# Reading an Antibody Interface, One Substitution at a Time

The target is an RWD domain-containing protein from Entamoeba; the binder is an antibody Fv.

Target sequence: MSVKKPRFAVLLEDCENGQHGNLTFVSYFLQNEDDTSLSNWNGEFLFKDGSSLSFTVKCPEQYPAEVPEVTFKKVPRCTSKIQFNRNTISPVCQICKDWLNIDYNKRNLDALFTLIHDNLK

Starting binder, heavy and light chains: VH: QVQLVQSGAEMKKPGASVKVSCKASGYTSLYNDIHWVRQAPGQGLEWMGWIFLMRGTANYAQKFQDWVTMTRDTSINTAYMELRLRSDDTAVYYCARDLGGIRGDGKRDWGQGTLVTVSS VL: DIQMTQSPSFLSASVGDRVTITCRASQGIIRYGAWYQQKPGKAPKLLIYAANRLQRGVPSRFGGSGSGTEFTLTISSLQPEDFATYYCQQYVGGSVTFGPGTKVEIK

This is the structural model for those sequences.
Amino acid sequence: MSVKKPRFAVLLEDCENGQHGNLTFVSYFLQNEDDTSLSNWNGEFLFKDGSSLSFTVKCPEQYPAEVPEVTFKKVPRCTSKIQFNRNTISPVCQICKDWLNIDYNKRNLDALFTLIHDNLK
Amino acid sequence: QVQLVQSGAEMKKPGASVKVSCKASGYTSLYNDIHWVRQAPGQGLEWMGWIFLMRGTANYAQKFQDWVTMTRDTSINTAYMELRLRSDDTAVYYCARDLGGIRGDGKRDWGQGTLVTVSS
Amino acid sequence: DIQMTQSPSFLSASVGDRVTITCRASQGIIRYGAWYQQKPGKAPKLLIYAANRLQRGVPSRFGGSGSGTEFTLTISSLQPEDFATYYCQQYVGGSVTFGPGTKVEIK
């Protein structure tokens, strides 16, 4: 029987993963390095042509049981698996459902950004 | 203002170990890495590894994997690098604070350096 | 393991000259390149991070550019205080590599 990771443990892994650049297509970090909640992030997707796409992340109190709120500065072109409320990814879209179907202890920001990236045009 | 203050110069023989300390003062976030970088006399910069302060997990350069140990004590804002010395390990050893992510791997705060001299 | 080169390894220049230093990596770099200035007996000083972003307090005559396997440091008008050794750095997959350095001296 696997024990569910507590929220803070997942967010610590997210800090470590963001700090070390495990994904080559995205960069993300805490908005305020003093924020002990570890819940508010800046990031950008990096494209081969040298362009980038900036976003913010808010991890809800129930993270990772609930999907993080991802808000883009500019709404990107994407597949139908991503839907937006204004500039924020709708929590009921298919990539959010796919992320919630990931094993609880493997849900993290890297996994979310991978799903988003796979659906950007 | 963040300052990284390192322990003083060391004279050692091959086969001994050295433990260099790096104390942060001013402001220190635990959600960053302390890197250790050395520079042999007249040579360039050589990365040895980093330690992630919050978790205490380290990643070592392959060359140093069996020779270096990086630790920290968050209660006194101090990182440590311990190296089992060989005759060619004479160098200045620096600690540096890195804030990753979009800011790049930019090391904005550097310690003053610690000269470790290895002589037989 | 990423291998880095810098060109030139040595540069003799006059005050007022435009200086360009190039760093090449064996693998692609995705905005994680940095540039440092080091003077004798001193720790390195960060100039440029994320390939093209100027560190606070660094004069605007310094600039960075590049992506992929190549990035450059440019000094638009060399000043007396700019005579130093310059190192590039990249960070990919949790590992750091420094270039071998470029020494800039007064002609």
């Amino acid at each position: 029987m696997s024990v569910k990771k507590p929220r803070f443990a997942v967010l610590l892994e997210d800090c470590e993963n963001g700090q070390h650049g495990n994904l080559t297509f995205v960069s993300y970090f805490l908005q305020n390095e003093d924020d002990t909640s570890l819940s508010n992030w800046n990031g950008e997707f990096l494209f081969k042509d040298g362009s980038s796409l900036s976003f913010t992340v808010k991890c809800p109190e129930q993270y990772p049981a609930e999907v993080p709120e991802v808000t883009f500065k500019k709404v990107p072109r994407c597949t139908s698996k991503i839907q937006f409320n204004r500039n924020t990814i709708s929590p009921v879209c298919q990539i959010c459902k796919d992320w919630l179907n990931i094993d609880y202890n493997k849900r993290n920001l890297d996994a979310l950004f991978t799903l988003i990236h796979d659906n950007l045009k | 203002q963040v300052q990284l203050v390192q322990s003083g110069a060391e004279m050692k023989k091959p086969g001994a170990s050295v433990k260099v300390s790096c104390k942060a003062s001013g402001y220190t976030s635990l959600y960053n890495d302390i890197h250790w970088v050395r520079q042999a006399p007249g040579q360039g910069l050589e990365w040895m590894g980093w330690i992630f302060l919050m978790r205490g997990t380290a990643n070592y350069a392959q060359k140093f994997q069996d020779w270096v140990t990086m630790t920290r004590d968050t209660s006194i804002n101090t990182a440590y690098m311990e190296l089992r010395l060989r005759s060619d390990d004479t160098a200045v050893y620096y600690c540096a604070r890195d804030l990753g992510g979009i800011r790049g791997d930019g090391k904005r705060d550097w310690g003053q350096g610690t000269l470790v001299t290895v002589s037989s | 393991d990423i291998q880095m080169t810098q060109s030139p390894s040595f540069l003799s220049a006059s005050v007022g000259d435009r200086v360009t230093i190039t760093c090449r990596a064996s693998q692609g770099i995705i905005r994680y390149g940095a540039w440092y200035q080091q003077k004798p007996g001193k720790a390195p000083k960060l100039l440029i991070y994320a390939a093209n972003r100027l560190q606070r307090g660094v004069p605007s005559r310094f600039g960075g550019s590049g992506s992929g396997t190549e990035f450059t440091l440019t000094i638009s008008s060399l000043q007396p205080e700019d005579f130093a050794t310059y190192y590039c750095q990249q960070y990919v997959g949790g590992s750091v590599t420094f270039g071998p350095g470029t020494k800039v001296e007064i002609k």

The structures and outcomes here are computed, not measured: a structure prediction model scores each variant's interface, and comparing those scores gives the effect. Binder residues carry the prefix H: or L: and are numbered sequentially along each chain; target residues have no prefix.

## 1. Round 1: R to W at position H:55

H:R55 sits in CDR-H2. It packs against the target's L12 and E16 and forms a salt bridge with E16. The substitution trades this charged side chain for a large aromatic one.

What happens to binding in the variant with R to W at position H:55?

Prediction: It likely goes down, and by a large margin, so the starting design remains the current lead. The model finds no reliable placement for H:W55. A likely reason is charge: tryptophan cannot replace arginine's salt bridge with the acidic E16.

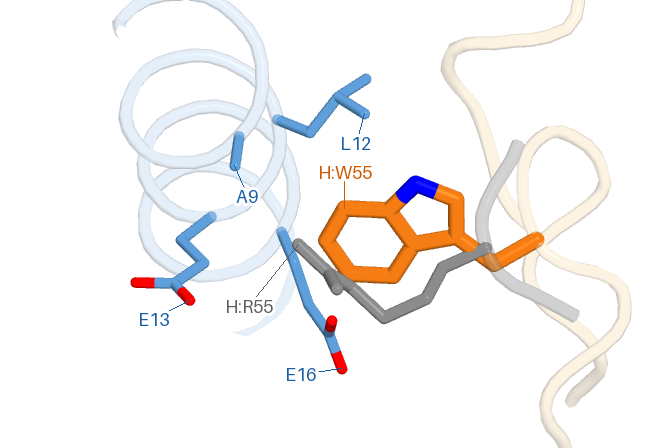
R to W at position H:55, with the old side chain in gray, the new one in orange and the target's L12, E13 and E16 among the residues in blue. These views use one predicted model apiece and draw its polar contacts as dashes; a bond that most other predictions lack is treated as absent in the text.

## 2. Round 2: D to H at position H:33

H:D33, in CDR-H1, packs against the target's Q19 and H20 and hydrogen-bonds to H20. Histidine would put a ring where the small acid was.

How does D to H at position H:33 change affinity for the target?

Prediction: Probably lowers it, and strongly; the current lead is unchanged. H:H33 has no dependable modelled position. The loss of the acidic group that partners H20 may be the cause.

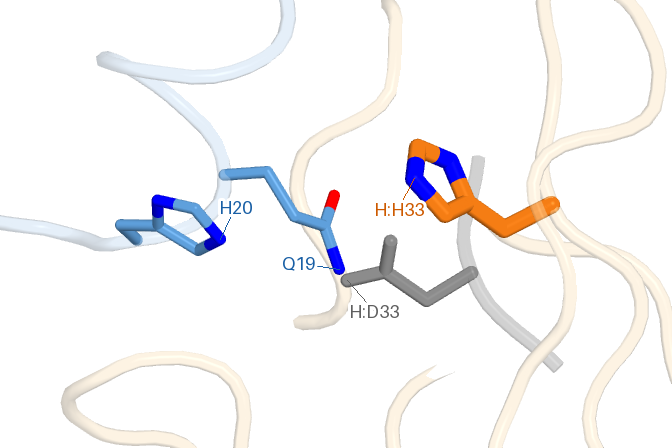
D to H at position H:33, beside the target's Q19 and H20.

## 3. Round 3: Y to F at position L:32

L:Y32, in CDR-L1, makes no lasting contact with the target. The substitution removes only its hydroxyl group.

How would binding to the target shift if the binder took on Y to F at position L:32?

Prediction: It would probably strengthen, by a clear margin, and the variant becomes the current lead. L:F32 now packs against the target's T24 and L46, while neighboring L:I30 gives up its packing on T24. Losing a polar group plausibly suits the contact with greasy L46.

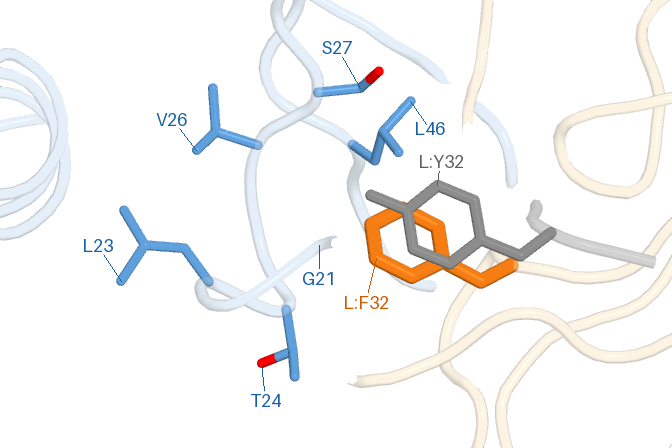
Y to F at position L:32, near the target's T24 and L46.

## 4. Round 4: Y to K at position H:31

In the current lead, H:Y31 of CDR-H1 packs against the target's F8, L12 and L38, a largely nonpolar patch. Lysine replaces the aromatic ring with a flexible, positively charged chain.

Can the variant with Y to K at position H:31 out-bind the current lead?

Prediction: No, it falls far short, and the lead stands. H:K31 packs on L30 and L38, and its side chain hydrogen-bonds to the backbone of E33. H:T57 also gains a hydrogen bond to E16, but H:S29 loses its bond to the backbone of E33 and L:F32 its packing on T24. Lysine's charge is probably a poor match for the nonpolar patch.

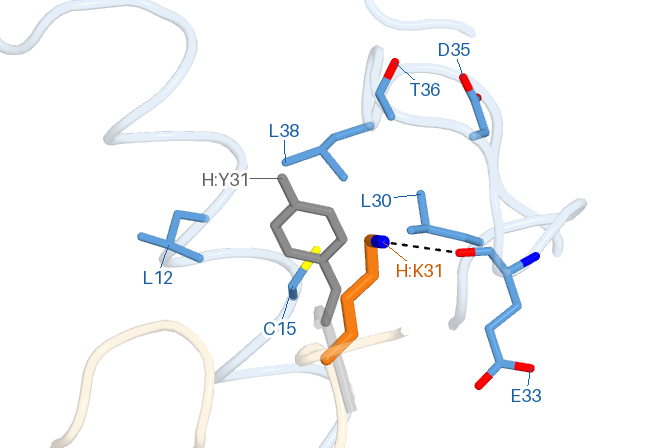
Y to K at position H:31, with the target's L12, L30, E33 and L38 among the residues drawn.

## 5. Round 5: Y to L at position H:27 with G to S at position L:94

This round joins two substitutions. H:Y27, in CDR-H1, only lightly contacts the target's E33 and D34. L:G94, in CDR-L3, shares a backbone-to-backbone hydrogen bond with H20.

Does the pair, Y to L at position H:27 and G to S at position L:94, leave the binding affinity of the binder intact?

Prediction: No, affinity drops sharply, and the lead is kept. Neither new residue is placed with confidence. Leucine lacks the polar hydroxyl that tyrosine offers near two acids, but this round alone cannot say which substitution does the harm.

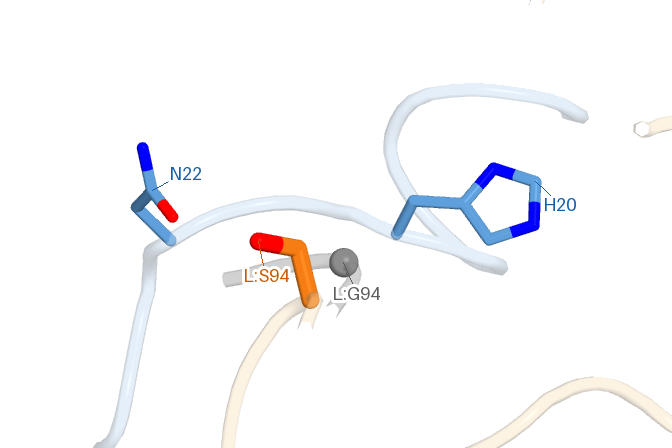
G to S at position L:94, near the target's H20 and N22.

## 6. Round 6: D to Y at position H:33 with R to L at position H:97

Position H:33 returns, now with a partner. H:D33 hydrogen-bonds to the target's H20, and H:R97, in CDR-H3, forms a salt bridge with E33. Both charged residues give way to uncharged ones.

What happens to binding in the variant with D to Y at position H:33 and R to L at position H:97?

Prediction: It likely goes down by a wide margin, leaving the lead in place. Neither replacement has a trustworthy position. Both charged partners vanish together, which may explain the loss, though their shares cannot be separated.

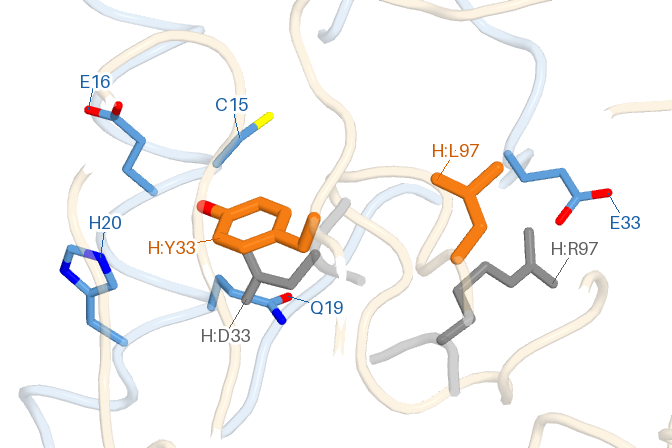
D to Y at position H:33 and R to L at position H:97, with the target's Q19, H20 and E33 among the residues drawn.

## 7. Round 7: T to Y at position H:28

H:T28, in CDR-H1, makes only slight contact with the target's D34. Tyrosine is much larger.

How does T to Y at position H:28 change affinity for the target?

Prediction: Probably lowers it, again by a large amount, so the lead does not change. H:Y28 makes no lasting contact, although neighboring H:Y27 now packs on D34. These contacts do not explain so large a drop; crowding from the added bulk is one possibility.

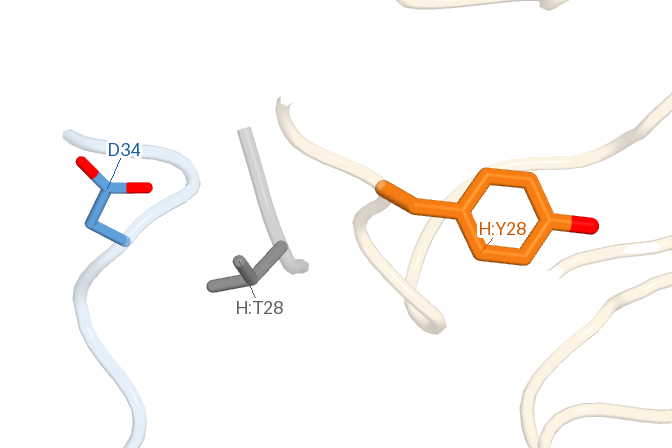
T to Y at position H:28, beside the target's D34.

## 8. Round 8: W to D at position H:50 with R to Q at position L:31

H:W50, in CDR-H2, packs on the target's H20. L:R31, in CDR-L1, packs on L46. The pair replaces an aromatic residue with an acid and a charged residue with a neutral one.

How would binding to the target shift if the binder took on W to D at position H:50 and R to Q at position L:31?

Prediction: It would likely weaken greatly; the lead stays. Neither new residue is confidently placed. The loss of tryptophan's broad ring against H20 may contribute, but the pair does not reveal how the damage is divided.

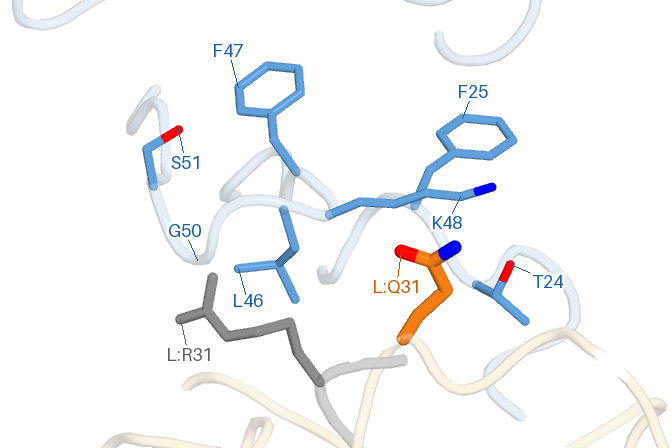
R to Q at position L:31, with the target's L46, F47, G50 and S51 among the residues drawn.

## 9. Round 9: R to S at position L:31

Here L:31 changes alone. L:R31 still packs on the target's L46, and serine is far shorter.

Can the variant with R to S at position L:31 out-bind the current lead?

Prediction: No, it falls short by a clear margin, and arginine is retained. L:S31 has no lasting contact with the target. Serine is probably too small to keep the packing on L46.

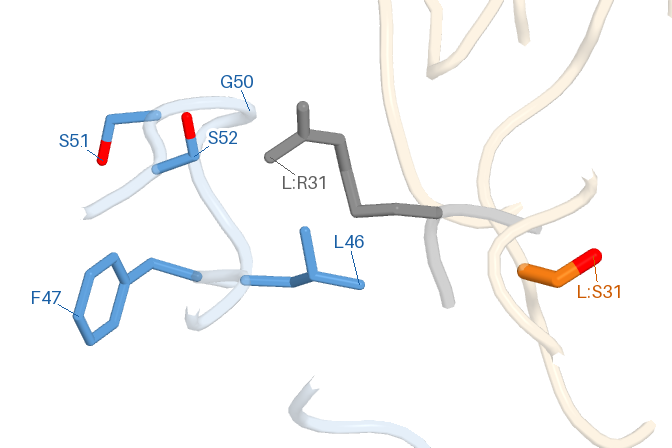
R to S at position L:31, near the target's L46, F47, G50, S51 and S52.

## 10. Round 10: G to R at position H:101

H:G101, in CDR-H3, has no side chain and lightly touches the target's Q19. Arginine adds a long, positively charged one.

Does G to R at position H:101 leave the binding affinity of the binder intact?

Prediction: No, affinity actually increases, clearly, and this variant becomes the current lead. The side chain of H:R101 hydrogen-bonds to the backbone of G18 and G21 and packs on G18 and Q19. L:I30 also regains its packing on T24. The likely benefit is a long polar side chain that can reach exposed backbone.

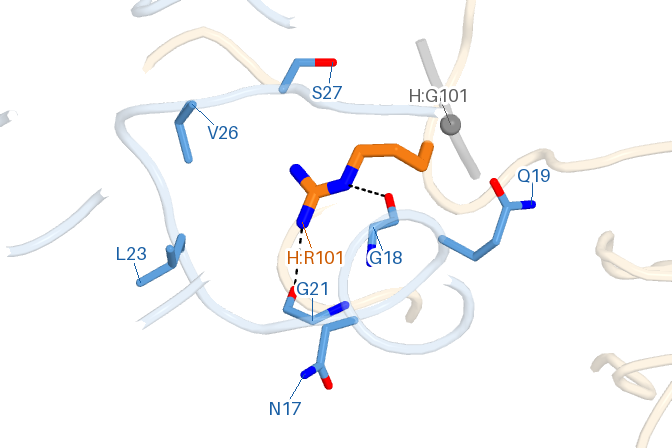
G to R at position H:101, with the target's G18, Q19 and G21 among the residues drawn.

## 11. Round 11: Y to L at position L:91

L:Y91, in CDR-L3, makes no lasting contact with the target. Leucine removes both its ring and its hydroxyl.

What happens to binding in the variant with Y to L at position L:91?

Prediction: It likely goes down, by a large margin, and the lead holds. L:L91 does not make lasting contact either. The losses lie elsewhere: H:D98 drops its hydrogen bond to Q19, H:R101 its packing on Q19, and L:I30 its packing on T24. The tyrosine may therefore act indirectly, by supporting neighboring binder residues.

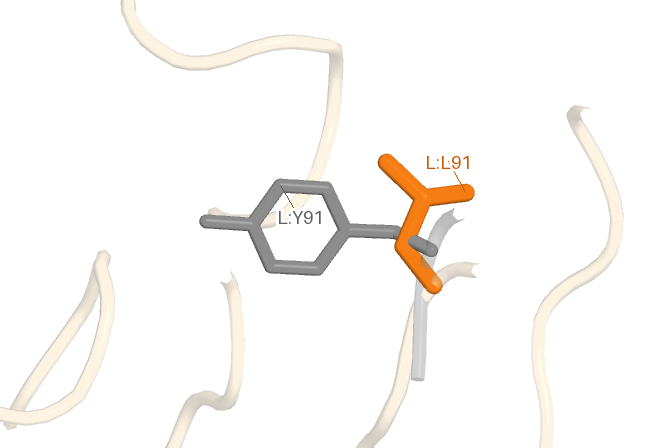
Y to L at position L:91, with no target residue close enough to be drawn.

## 12. Round 12: R to Y at position H:103

H:R103, in CDR-H3, packs on the target's F29. Tyrosine offers an aromatic ring instead of a positive charge.

How does R to Y at position H:103 change affinity for the target?

Prediction: Probably lowers it, by a clear but not extreme amount, so arginine stays in the lead. H:Y103 keeps the packing on F29 and adds a hydrogen bond to Q19. The listed contacts therefore do not account for the loss.

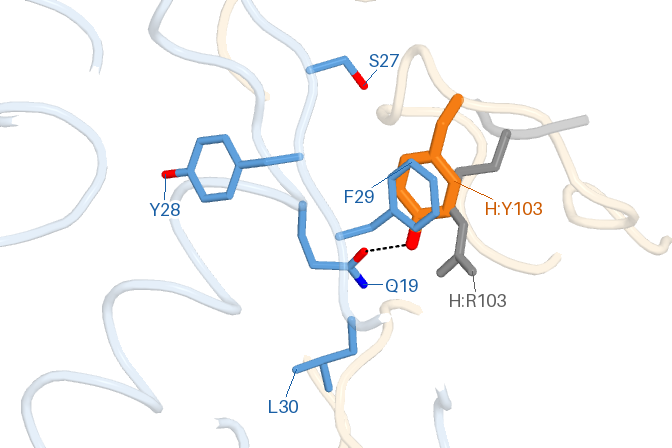
R to Y at position H:103, with the target's Q19 and F29 among the residues drawn.

## 13. Round 13: Y to L at position H:27

This substitution appeared in Round 5 with a partner and is now alone. H:Y27 lightly touches the target's D34.

How would binding to the target shift if the binder took on Y to L at position H:27?

Prediction: It would likely weaken severely, and the lead remains. H:L27 has no lasting contact. H:R97 loses its salt bridge with E33, and H:F52 exchanges packing on L12 for packing on H20, while H:D33 gains a hydrogen bond to Q19. Leucine's lack of a polar group near acidic D34 may matter. The substitution is costly by itself, so Round 5 says little about L:94.

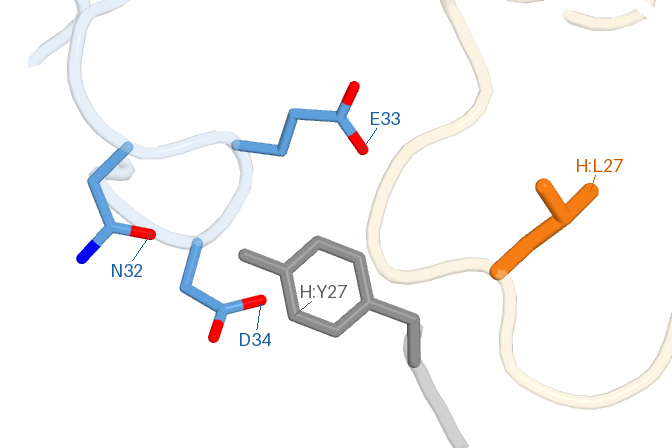
Y to L at position H:27, near the target's N32, E33 and D34.

## 14. Round 14: Y to F at position H:31 with N to R at position H:32

Two CDR-H1 neighbors change together. H:Y31 packs on the target's L12, C15, L30 and L38, while H:N32 lightly touches Q19.

Can the variant with Y to F at position H:31 and N to R at position H:32 out-bind the current lead?

Prediction: Yes, it can, by a clear margin, and it takes over as the current lead. H:F31 packs on F8, L12, T36 and L38, and its backbone hydrogen-bonds to Q19. H:R32 packs on E33 and forms a salt bridge with it. Some contacts disappear, including L:R31's packing on L46. A nonpolar ring on a nonpolar patch and a positive charge beside an acid both make sense, but the gain belongs to the pair.

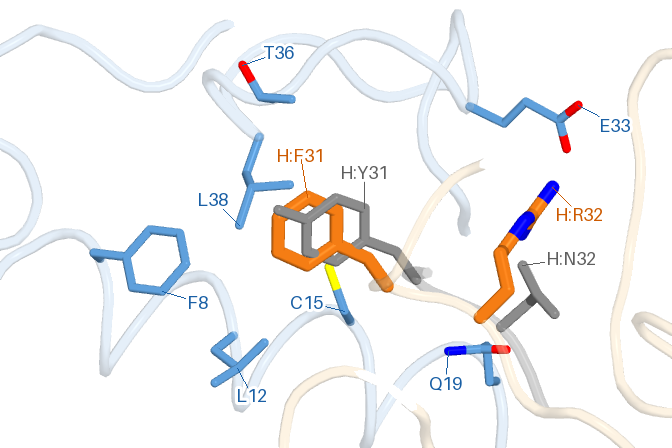
Y to F at position H:31 and N to R at position H:32, with the target's F8, L12, E33 and L38 among the residues drawn.

## 15. Round 15: R to Y at position H:103

The substitution from Round 12 is tried on the new lead, where H:R103 only grazes the target's F29.

Does R to Y at position H:103 leave the binding affinity of the binder intact?

Prediction: Yes, affinity is about the same, and the lead keeps its arginine. H:Y103 packs on F29, H:K107 gains a salt bridge with E33, and L:R31 again packs on L46. Against that, H:D105 now lies near E33, and two like charges should repel. These effects may roughly cancel.

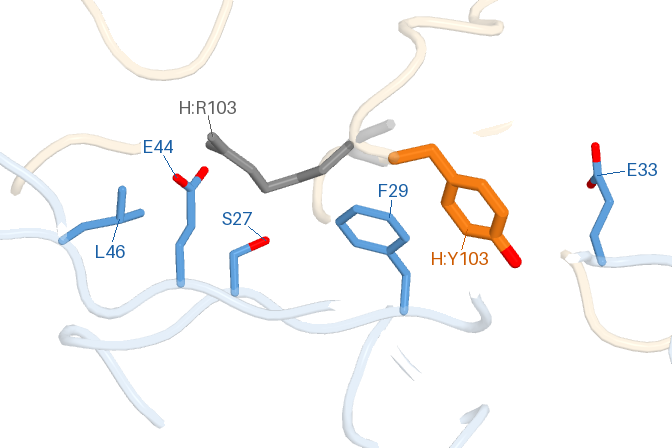
R to Y at position H:103, with the target's F29, E33 and L46 among the residues drawn.

## 16. Round 16: L to P at position H:53 with M to F at position H:54

Both positions are in CDR-H2. H:L53 makes no lasting contact with the target, while H:M54 packs on L12.

What happens to binding in the variant with L to P at position H:53 and M to F at position H:54?

Prediction: It likely goes up, clearly, and the variant becomes the current lead. H:F54 packs on both F8 and L12; H:P53 still makes no lasting contact. L:R31 regains its packing on L46 and side-chain hydrogen bonds to the backbone of F47 and S51, while H:R101 loses some contacts. Phenylalanine's aromatic surface suits F8 and L12, though proline's share is unknown.

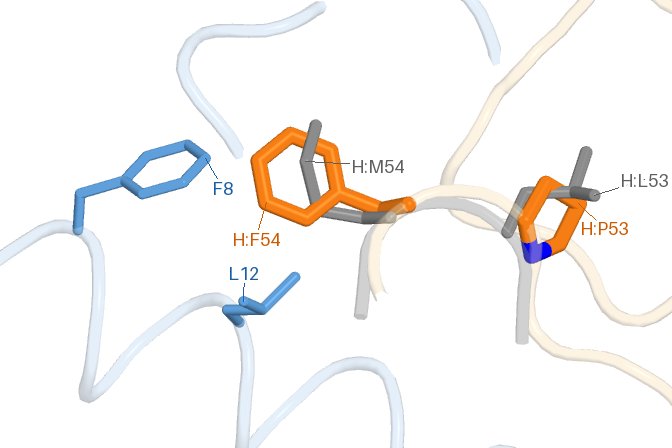
L to P at position H:53 and M to F at position H:54, near the target's F8 and L12.

## 17. Round 17: W to S at position H:50 with G to Y at position L:94

Both positions lie near the target's H20: H:W50 packs on it, and L:G94 touches it lightly. This pair removes one aromatic ring and introduces another.

How does the pair, W to S at position H:50 and G to Y at position L:94, change affinity for the target?

Prediction: Probably lowers it, by a clear margin, so the lead is not replaced. L:Y94 packs on H20 and shares a backbone-to-backbone hydrogen bond with it, but H:S50 makes no lasting contact. The new ring apparently does not make up for the lost tryptophan, although the two effects are not isolated.

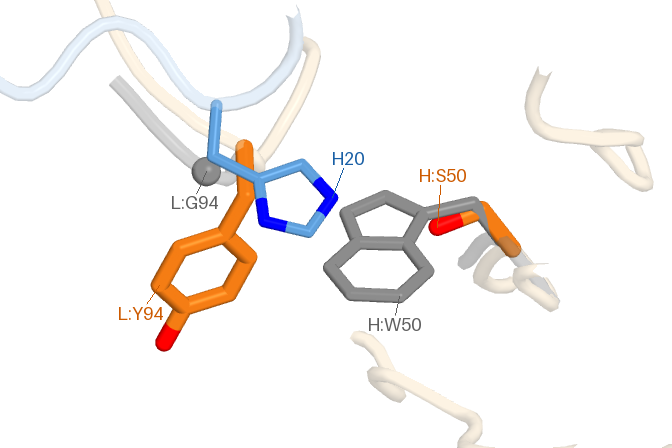
W to S at position H:50 and G to Y at position L:94, beside the target's H20.

## The final design

The best design is the lead from Round 16. It carries F at L:32, R at H:101, F at H:31, R at H:32, P at H:53 and F at H:54, and is predicted to bind far better than the start.

Final binder, heavy and light chains: VH: QVQLVQSGAEMKKPGASVKVSCKASGYTSLFRDIHWVRQAPGQGLEWMGWIFPFRGTANYAQKFQDWVTMTRDTSINTAYMELRLRSDDTAVYYCARDLGRIRGDGKRDWGQGTLVTVSS VL: DIQMTQSPSFLSASVGDRVTITCRASQGIIRFGAWYQQKPGKAPKLLIYAANRLQRGVPSRFGGSGSGTEFTLTISSLQPEDFATYYCQQYVGGSVTFGPGTKVEIK

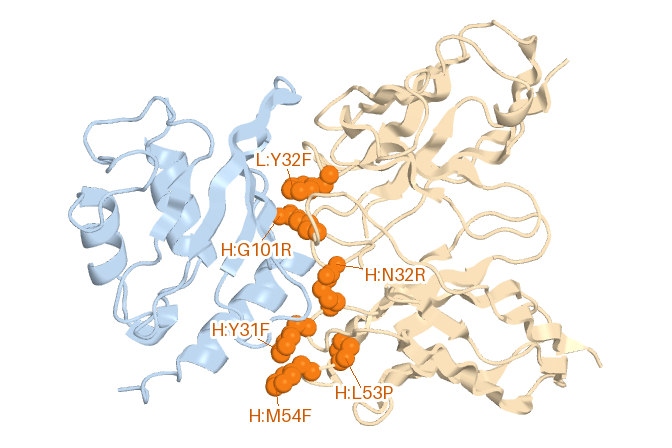
The whole final complex, with the target in pale blue, the binder in pale orange and the side chains that differ from the start as orange spheres.

## What this target wants from a binder

The predictions favor aromatic, nonpolar side chains at H:31 and H:54, facing the target's F8 and L12. Lysine at H:31 is strongly disfavored. Phenylalanine at L:32 suits T24 and L46.

Charge should be matched to the target's acids. Arginine at H:55 pairs with E16, and arginines at H:32 and H:97 pair with E33, though the evidence for these last two comes from paired substitutions. Near H20, the predictions favor keeping aspartate at H:33 and, less certainly, tryptophan at H:50.

Long arginines also serve at H:101, where the side chain reaches target backbone, and at L:31, where serine is too short. At H:103, tyrosine ranges from worse to neutral depending on the surrounding design, so arginine is the safer choice.

Finally, light contact does not mean a position is free to change. H:27, H:28 and L:91 touch the target little or not at all, yet the substitutions tried there are all predicted to be very costly.